# Nanobody mutations against aldoketomutase

The target is aldoketomutase from Povalibacter, possibly a single domain of it: MHLQYVSFNVPDVERSCDFYIGLLGMSRQGSIDLGNGITETLLGCESAVSAPGAGIILMHDANRDKPYERGNAFSRIIFNVPDIAGMIERLQAAGVRVVKPPTQVESQNLVYALVKDPDGFLVELLESRRR

The starting nanobody, numbered sequentially along its chain, is: QVQLVESGGGLVQAGDSLRLSCAASGRTSFIFRMGWFRQAPGKERERVASINLFNGRKDYADSVKGRFTISRDNAKRTLYLQMNTLKPEDTAVYYCAARVYGEPGYWGQGTQVTVSS

In silico complex, binder last:
Amino acid sequence: MHLQYVSFNVPDVERSCDFYIGLLGMSRQGSIDLGNGITETLLGCESAVSAPGAGIILMHDANRDKPYERGNAFSRIIFNVPDIAGMIERLQAAGVRVVKPPTQVESQNLVYALVKDPDGFLVELLESRRR
Amino acid sequence: QVQLVESGGGLVQAGDSLRLSCAASGRTSFIFRMGWFRQAPGKERERVASINLFNGRKDYADSVKGRFTISRDNAKRTLYLQMNTLKPEDTAVYYCAARVYGEPGYWGQGTQVTVSS
């Protein structure tokens, strides 16, 4: 058993794709038309050259006219990234909100940062110390 | 604001090469993706090629793979499309496009490419 996708609703698929694909470097895996104006856009990470890891589904309802309520129970999505300092610099220059800059966790050999996606979801970037 | 101006279009023969240029001005440091689109009469606009400026990834439409090359100069203000082995079906208006995070996409005015047999 492995986690395949985490799904959440978005009001603007292209805006979310600009963030997750354009800025974070995820890949579009496809889309599914569920009918009645509802679509799923499947995103995956190319965490290695061989296969995709866990992914994200962007849910969109073309007939919805009310804003979504993010709530307070869901925390964040975490991505392992190869160059957190360089990525944060580029994300900040592109206008992404940085909540926490790259920060060393002394008890662990890792660096993390926190940013916001276009809808205010918290996203953690975690630097792998692999060679 | 970002402004895009295409140049290099024209009338050529099948098998010829042509190089399109797109000069970008304004808030160009915020662009994360650029690309070329084309629209033939009576058809929908289609993506020809794109480049992600964050990671350098290039993507091409199947119809142009191996014939067209997208590139950008070292000054990062000009986007190019090298079009080799042109075919009559490549005839279209070619548009330069740019994406800035959090904004609607930016488009140039278009440049006509006509390939005669």
């Amino acid at each position: 058993m492995h986690l395949q996708y985490v799904s959440f609703n978005v009001p603007d698929v292209e805006r979310s794709c600009d963030f997750y694909i354009g800025l974070l470097g995820m890949s579009r895996q496809g889309s599914i038309d569920l009918g009645n104006g509802i679509t799923e856009t499947l995103l995956g990470c190319e965490s290695a050259v061989s296969a995709p890891g866990a992914g994200i589904i962007l849910m969109h309802d073309a007939n919805r006219d009310k804003p979504y309520e993010r709530g307070n129970a869901f925390s964040r999505i975490i991505f392992n990234v190869p160059d957190i300092a360089g990525m944060i610099e580029r994300l900040q220059a592109a206008g992404v909100r940085v909540v926490k800059p790259p920060t060393q966790v002394e008890s662990q050999n890792l660096v993390y940062a926190l940013v916001k996606d276009p809808d205010g979801f918290l996203v953690e970037l975690l630097e792998s110390r692999r060679r | 604001q970002v402004q895009l101006v295409e140049s290099g279009g024209g009338l050529v023969q099948a098998g010829d090469s042509l190089r399109l240029s797109c000069a970008a001005s304004g808030r160009t440091s915020f662009i994360f993706r650029m690309g070329w689109f084309r629209q033939a009469p009576g058809k929908e606009r289609e993506r020809v090629a794109s480049i992600n400026l964050f990671n350098g990834r290039k993507d091409y439409a199947d119809s142009v793979k191996g014939r067209f090359t997208i590139s950008r100069d070292n000054a990062k203000r000009t986007l190019y499309l090298q079009m080799n082995t042109l075919k009559p079906e490549d005839t279209a208006v070619y548009y330069c496009a740019a994406r800035v995070y959090g904004e609607p996409g930016y488009w140039g005015q278009g440049t006509q490419v006509t390939v005669s047999s």

Every structure and binding outcome here comes from computation rather than experiment.

## p.Phe30Ala

Q: What happens when the nanobody's Phe30, in CDR1, is trimmed to alanine?

A: The mutant ranks higher than the starting design and becomes the reference, the design to beat. Phe30 rests on target Ala93, which alanine only grazes. Elsewhere, binder Tyr101 trades target Gly95 for Ala94, and binder Arg99 loses its packing and salt bridge with target Glu14. These contacts do not explain the gain, though the ring at 30 appears dispensable.

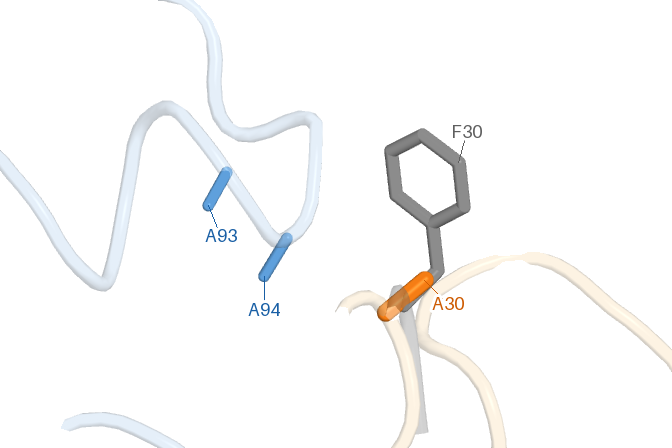
p.Phe30Ala near target Ala93 and Ala94, with the old side chain gray, the new one orange and target residues blue. Each close-up shows one of several predicted models, with close polar atoms joined by dashes; the text counts only contacts that most of the models share.

## p.Tyr101Asn

Q: How does asparagine fare in place of Tyr101 in CDR3?

A: Computed binding drops sharply, and the reference stays. Tyr101 lies against the target's hydrophobic Phe19, Leu23, Ala94 and Val96. With asparagine, the nanobody cannot be placed reliably. A small polar amide is probably a poor cover for this greasy patch.

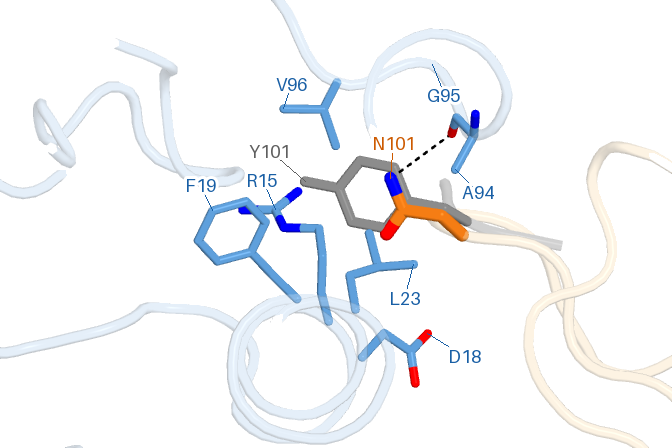
p.Tyr101Asn with target residues including Phe19, Leu23, Ala94 and Val96.

## p.Asn52Lys

Q: What does lysine do at position 52 in CDR2?

A: It ranks far lower and is discarded. Asn52 hydrogen-bonds to the backbone of target Gly22, whereas the mutant has no dependable binding pose. A long, charged side chain may not fit where a short amide reaches the main chain.

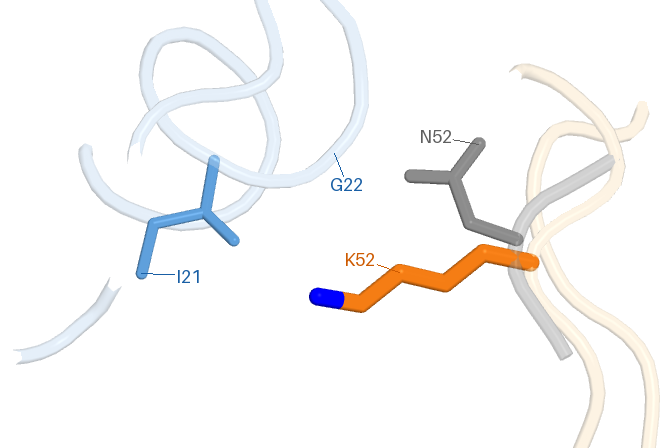
p.Asn52Lys beside target Ile21 and Gly22.

## p.Phe32Tyr, p.Asn52Gln and p.Phe54Asp

Q: What follows from changing Phe32 in CDR1 together with Asn52 and Phe54 in CDR2?

A: Computed binding falls steeply, so none is kept. In the reference, Phe32 contacts target Asp18, Gly22 and Leu23, Asn52 bonds to the Gly22 backbone, and Phe54 sits on Leu23 and Arg90. The mutant's placement is uncertain. An added hydroxyl, a longer amide or a charge beside Leu23 could each be responsible.

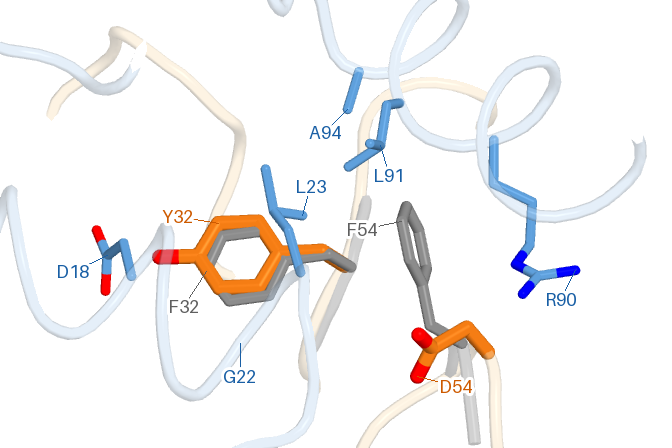
p.Phe54Asp and p.Phe32Tyr, laid onto the earlier design's pose, with target residues including Asp18, Gly22, Leu23 and Arg90.

## p.Ser29Asn, p.Asn55Phe and p.Lys58Thr

Q: How do these mutations, one in CDR1 and two in CDR2, perform together?

A: Computed binding goes up, and all three enter the reference. Asn55 only skims target Gly25, but Phe55 settles on Leu23, Leu24 and Gly25, where a helix gives way to a loop. Position 29 gains a faint touch on target Ala93, position 58 has no stable contact either way, and binder Tyr101 lets go of Ala94. The new hydrophobic packing is a plausible cause, but no mutant isolates it.

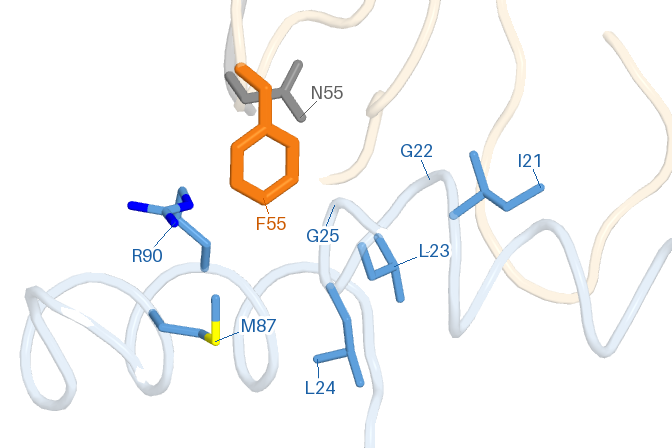
p.Asn55Phe with target residues including Leu23, Leu24 and Gly25.

## p.Tyr101Arg

Q: What is the effect of arginine at the binder's position 101?

A: This mutant ranks far below the reference, which stands. The tyrosine covers target Phe19, Leu23 and Val96; with arginine, no convincing pose emerges. Arginine is large, but its charged tip probably suits these nonpolar neighbors badly.

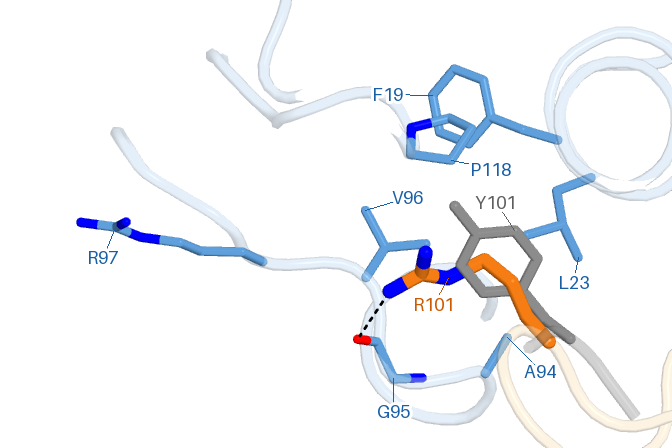
p.Tyr101Arg with target residues including Phe19, Leu23 and Val96.

## p.Tyr101Gly

Q: What if position 101 has no side chain?

A: Computed binding goes down, and Tyr101 is retained. Glycine gives up target Phe19, Leu23 and Val96 and merely brushes Ala94. The loss is milder than with asparagine or arginine, suggesting that leaving the patch bare costs less than putting a strongly polar group on it.

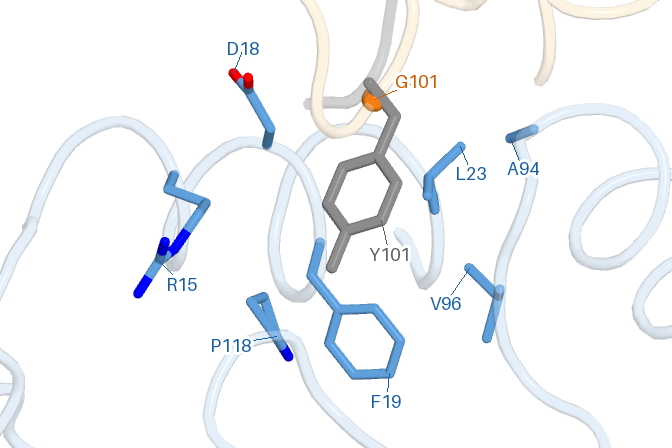
p.Tyr101Gly with target residues including Phe19, Leu23, Ala94 and Val96.

## p.Phe54Met

Q: How does methionine compare with the binder's Phe54?

A: The two rank about level, and the reference is unchanged. Methionine meets target Leu23 and Arg90 just as phenylalanine does. A flexible hydrophobic chain seems able to stand in for the ring between these helical residues.

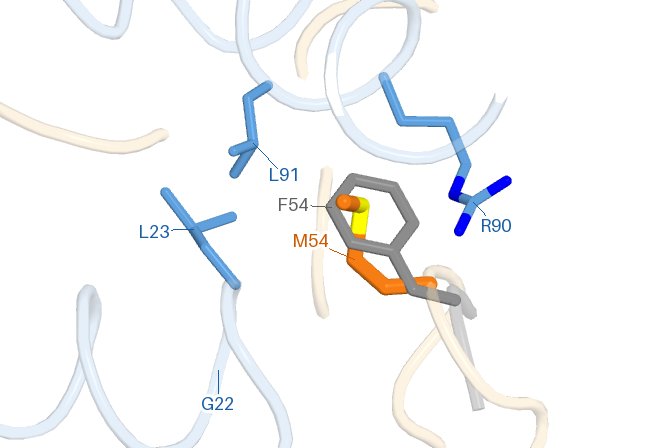
p.Phe54Met with target residues including Leu23 and Arg90.

## p.Phe54Tyr

Q: And how does tyrosine compare at position 54?

A: Computed binding holds steady, so Phe54 remains. The tyrosine ring keeps the packing against target Leu23 and Arg90. Its hydroxyl finds no hydrogen bond with the target and appears simply to be tolerated.

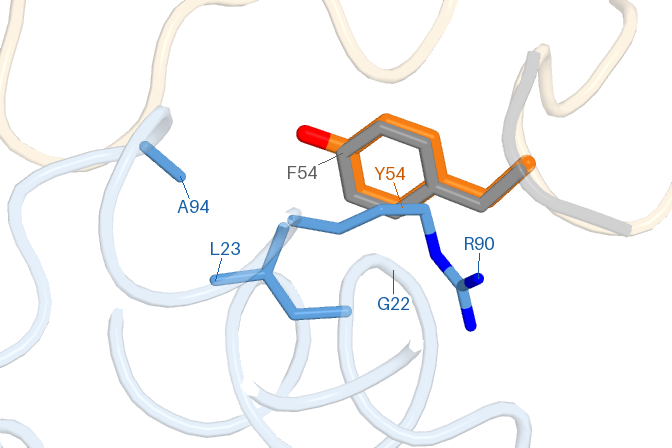
p.Phe54Tyr with target residues including Leu23 and Arg90.

## p.Arg99Phe

Q: What happens when Arg99 in CDR3 becomes phenylalanine?

A: The mutant ranks lower and is set aside. Arg99 leans on target Asp18 and forms a salt bridge with it, while phenylalanine makes no lasting contact. The cost could come from the lost bridge or from a bulky nonpolar ring near acidic residues; this mutant alone cannot tell them apart.

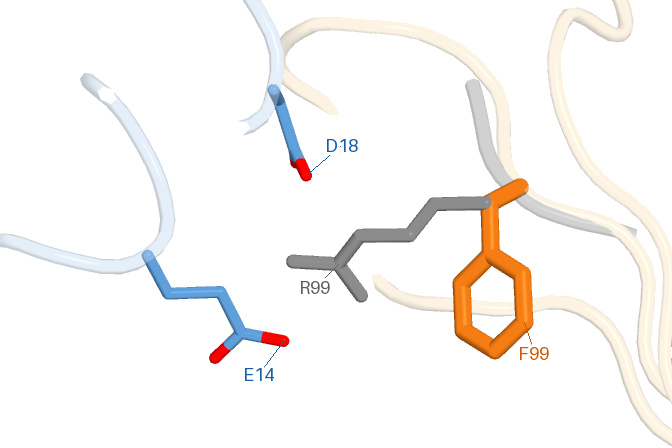
p.Arg99Phe near target Glu14 and Asp18.

## p.Phe54Ser

Q: What does serine do at the binder's position 54?

A: It lowers computed binding, leaving the reference in place. Serine still contacts target Arg90 and adds a hydrogen bond to it, but loses Leu23. Since methionine and tyrosine both keep Leu23 and hold their rank, that hydrophobic contact seems worth more than the new bond.

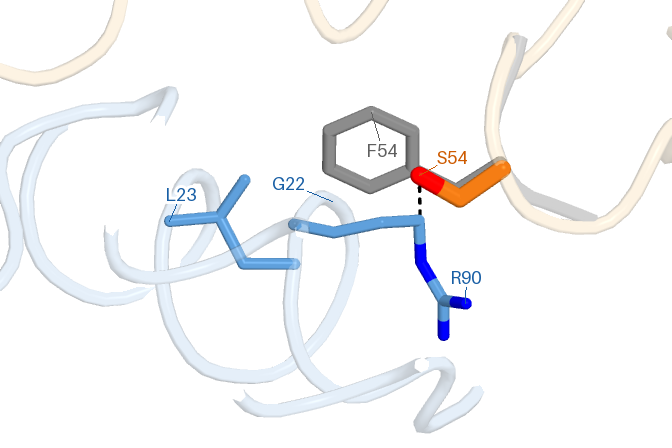
p.Phe54Ser with target Gly22, Leu23 and Arg90.

## p.Arg99Asn

Q: How does asparagine fare at the binder's position 99?

A: The ranking hardly moves, and Arg99 stays. Like phenylalanine, asparagine loses the salt bridge to target Asp18 and has no stable contact. The bridge therefore looks dispensable, and phenylalanine's penalty more likely reflects its bulk or nonpolar character.

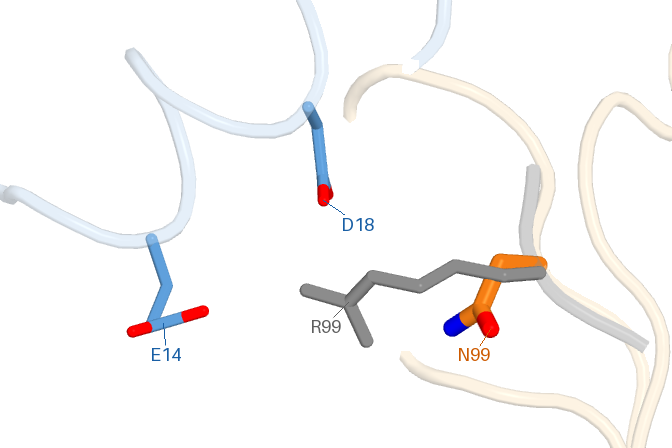
p.Arg99Asn near target Glu14 and Asp18.

## p.Phe32Ile, p.Phe54Leu and p.Phe55Tyr

Q: What comes of replacing these three binder phenylalanines at once?

A: Computed binding is essentially unchanged, and the set is not adopted. Ile32 keeps target Asp18 and Leu23 but loses Gly22, and Leu54 keeps Leu23 but loses Arg90. Tyr55 preserves the packing on Leu23, Leu24 and Gly25, adding hydrogen bonds to the Leu23 backbone and to Arg90.

Elsewhere, binder Arg33 gains a salt bridge and a backbone hydrogen bond with target Glu14 and contacts Cys17, while binder Asn52 loses its bond to Gly22. Gains and losses may cancel, but their separate effects are unknown.

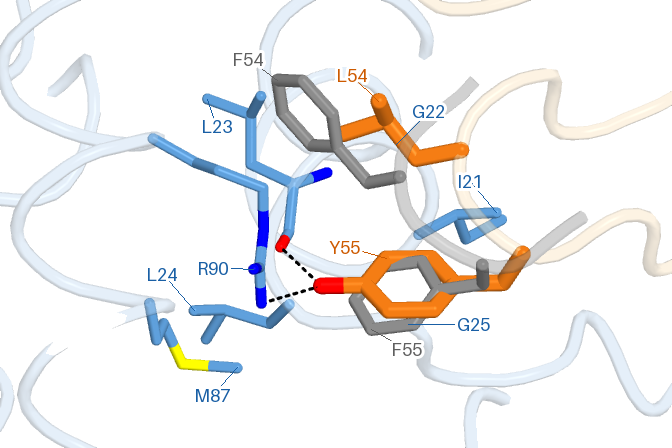
p.Phe55Tyr and p.Phe54Leu with target residues including Leu23, Leu24, Gly25 and Arg90.

## p.Arg33Gln

Q: What is the effect of glutamine in place of Arg33 in CDR1?

A: The mutant ranks alongside the reference and does not replace it. Arg33 forms a salt bridge with target Asp18 in the starting design, but in the reference it is only just in touch. Glutamine has no regular contact, so there is apparently little to lose.

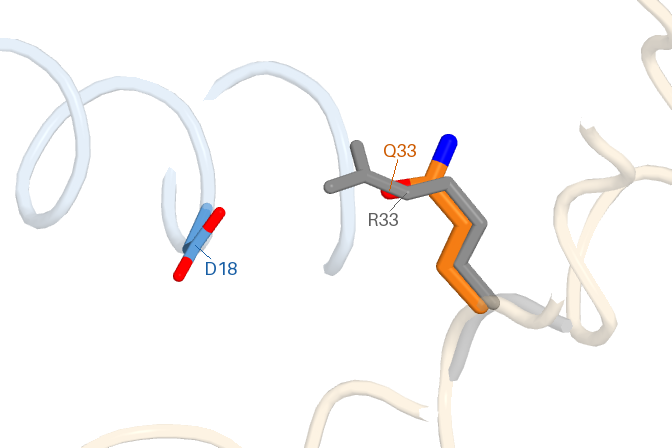
p.Arg33Gln near target Asp18.

## p.Arg33Asn

Q: What about the shorter asparagine at position 33?

A: Computed binding stays much the same, and Arg33 is kept. Asparagine also gives up the marginal contact with target Asp18. Together, the two amides suggest that this position does not need a positive charge.

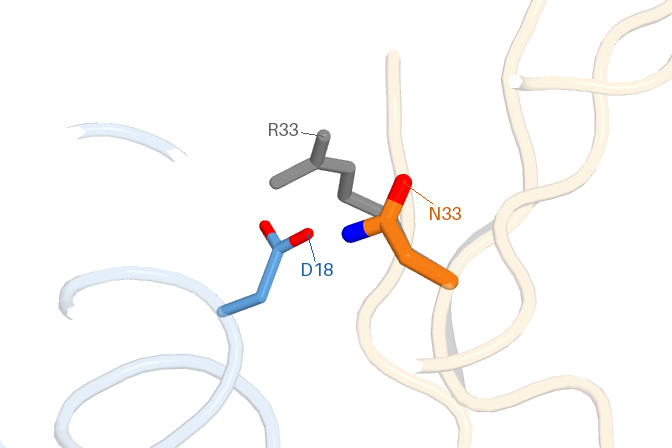
p.Arg33Asn near target Asp18.

## p.Gly105Asp

Q: What happens when Gly105 in CDR3 becomes aspartate?

A: The mutant ranks higher and takes over as the reference. Neither residue has a stable contact with the target, so direct contacts do not explain the gain. Aspartate allows less backbone freedom than glycine and might steady CDR3, but that is conjecture.

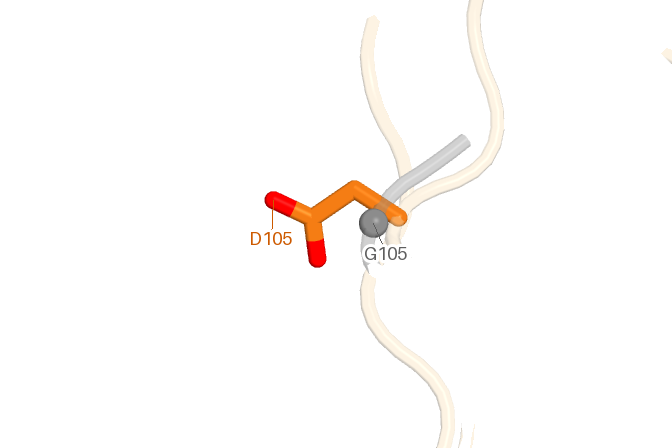
p.Gly105Asp, with no target residue close enough to be drawn.

## p.Tyr101Asp

Q: How does aspartate fare at the binder's position 101?

A: Computed binding goes far down, and the reference keeps its tyrosine. Tyr101 now lies against target Asp18, Phe19, Leu23 and Val96. Aspartate holds on only to Leu23 and brings its negative charge close to Asp18. Repulsion probably adds to the loss of hydrophobic cover.

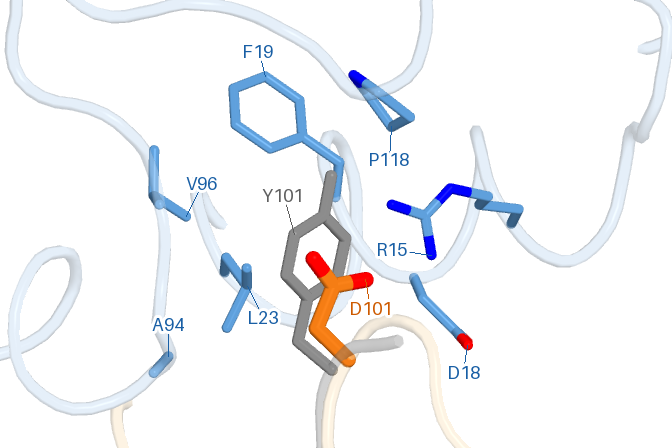
p.Tyr101Asp with target residues including Asp18, Phe19, Leu23 and Val96.

## The final design

The best design carries p.Ser29Asn, p.Phe30Ala, p.Asn55Phe, p.Lys58Thr and p.Gly105Asp. It ranks far higher than the starting nanobody, and its interface is predicted with confidence.

Its sequence is: QVQLVESGGGLVQAGDSLRLSCAASGRTNAIFRMGWFRQAPGKERERVASINLFFGRTDYADSVKGRFTISRDNAKRTLYLQMNTLKPEDTAVYYCAARVYGEPDYWGQGTQVTVSS

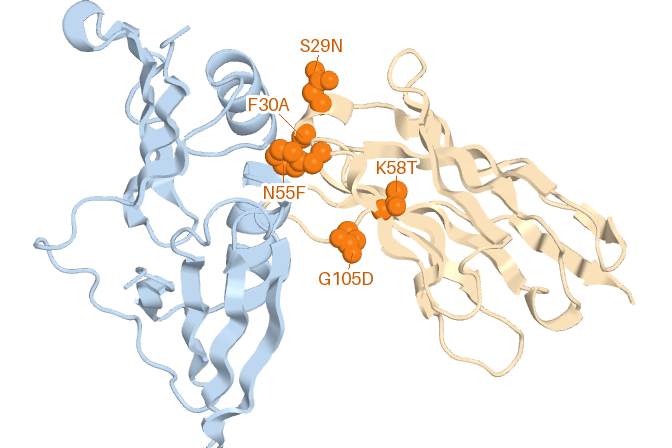
The whole final complex, with the target pale blue, the binder pale orange and the side chains that differ from the start as orange spheres.

## What this target wants from a binder

The predictions favor hydrophobic cover around target Leu23, which binder Phe32, Phe54, Phe55 and Tyr101 all contact. Position 101 is the most demanding of those tested: tyrosine spans target Asp18, Phe19, Leu23 and Val96, and every replacement tried lowers computed binding. Position 54 favors a side chain with enough nonpolar bulk to reach Leu23, whether phenylalanine, methionine or tyrosine. An aromatic ring at 55 and a hydrophobic residue at 32 also appear suitable, though both are changed only in combinations.

Polar contacts border this core. Binder Asn52 bonds to the backbone of target Gly22, and binder Arg57, never mutated, to that of Gly25 and Met26. Binder Arg99 forms salt bridges with target Glu14 and Asp18 in the final design, yet asparagine ranks about as well when tested there, and position 33 likewise accepts neutral amides. Away from the core, the predictions favor alanine over phenylalanine at 30 and aspartate over glycine at 105, for reasons the contacts leave open.

They disfavor asparagine, glycine or either charge at 101, lysine at 52, serine at 54 and phenylalanine at 99. A new hydrogen bond is not expected to make up for giving up the packing on target Leu23.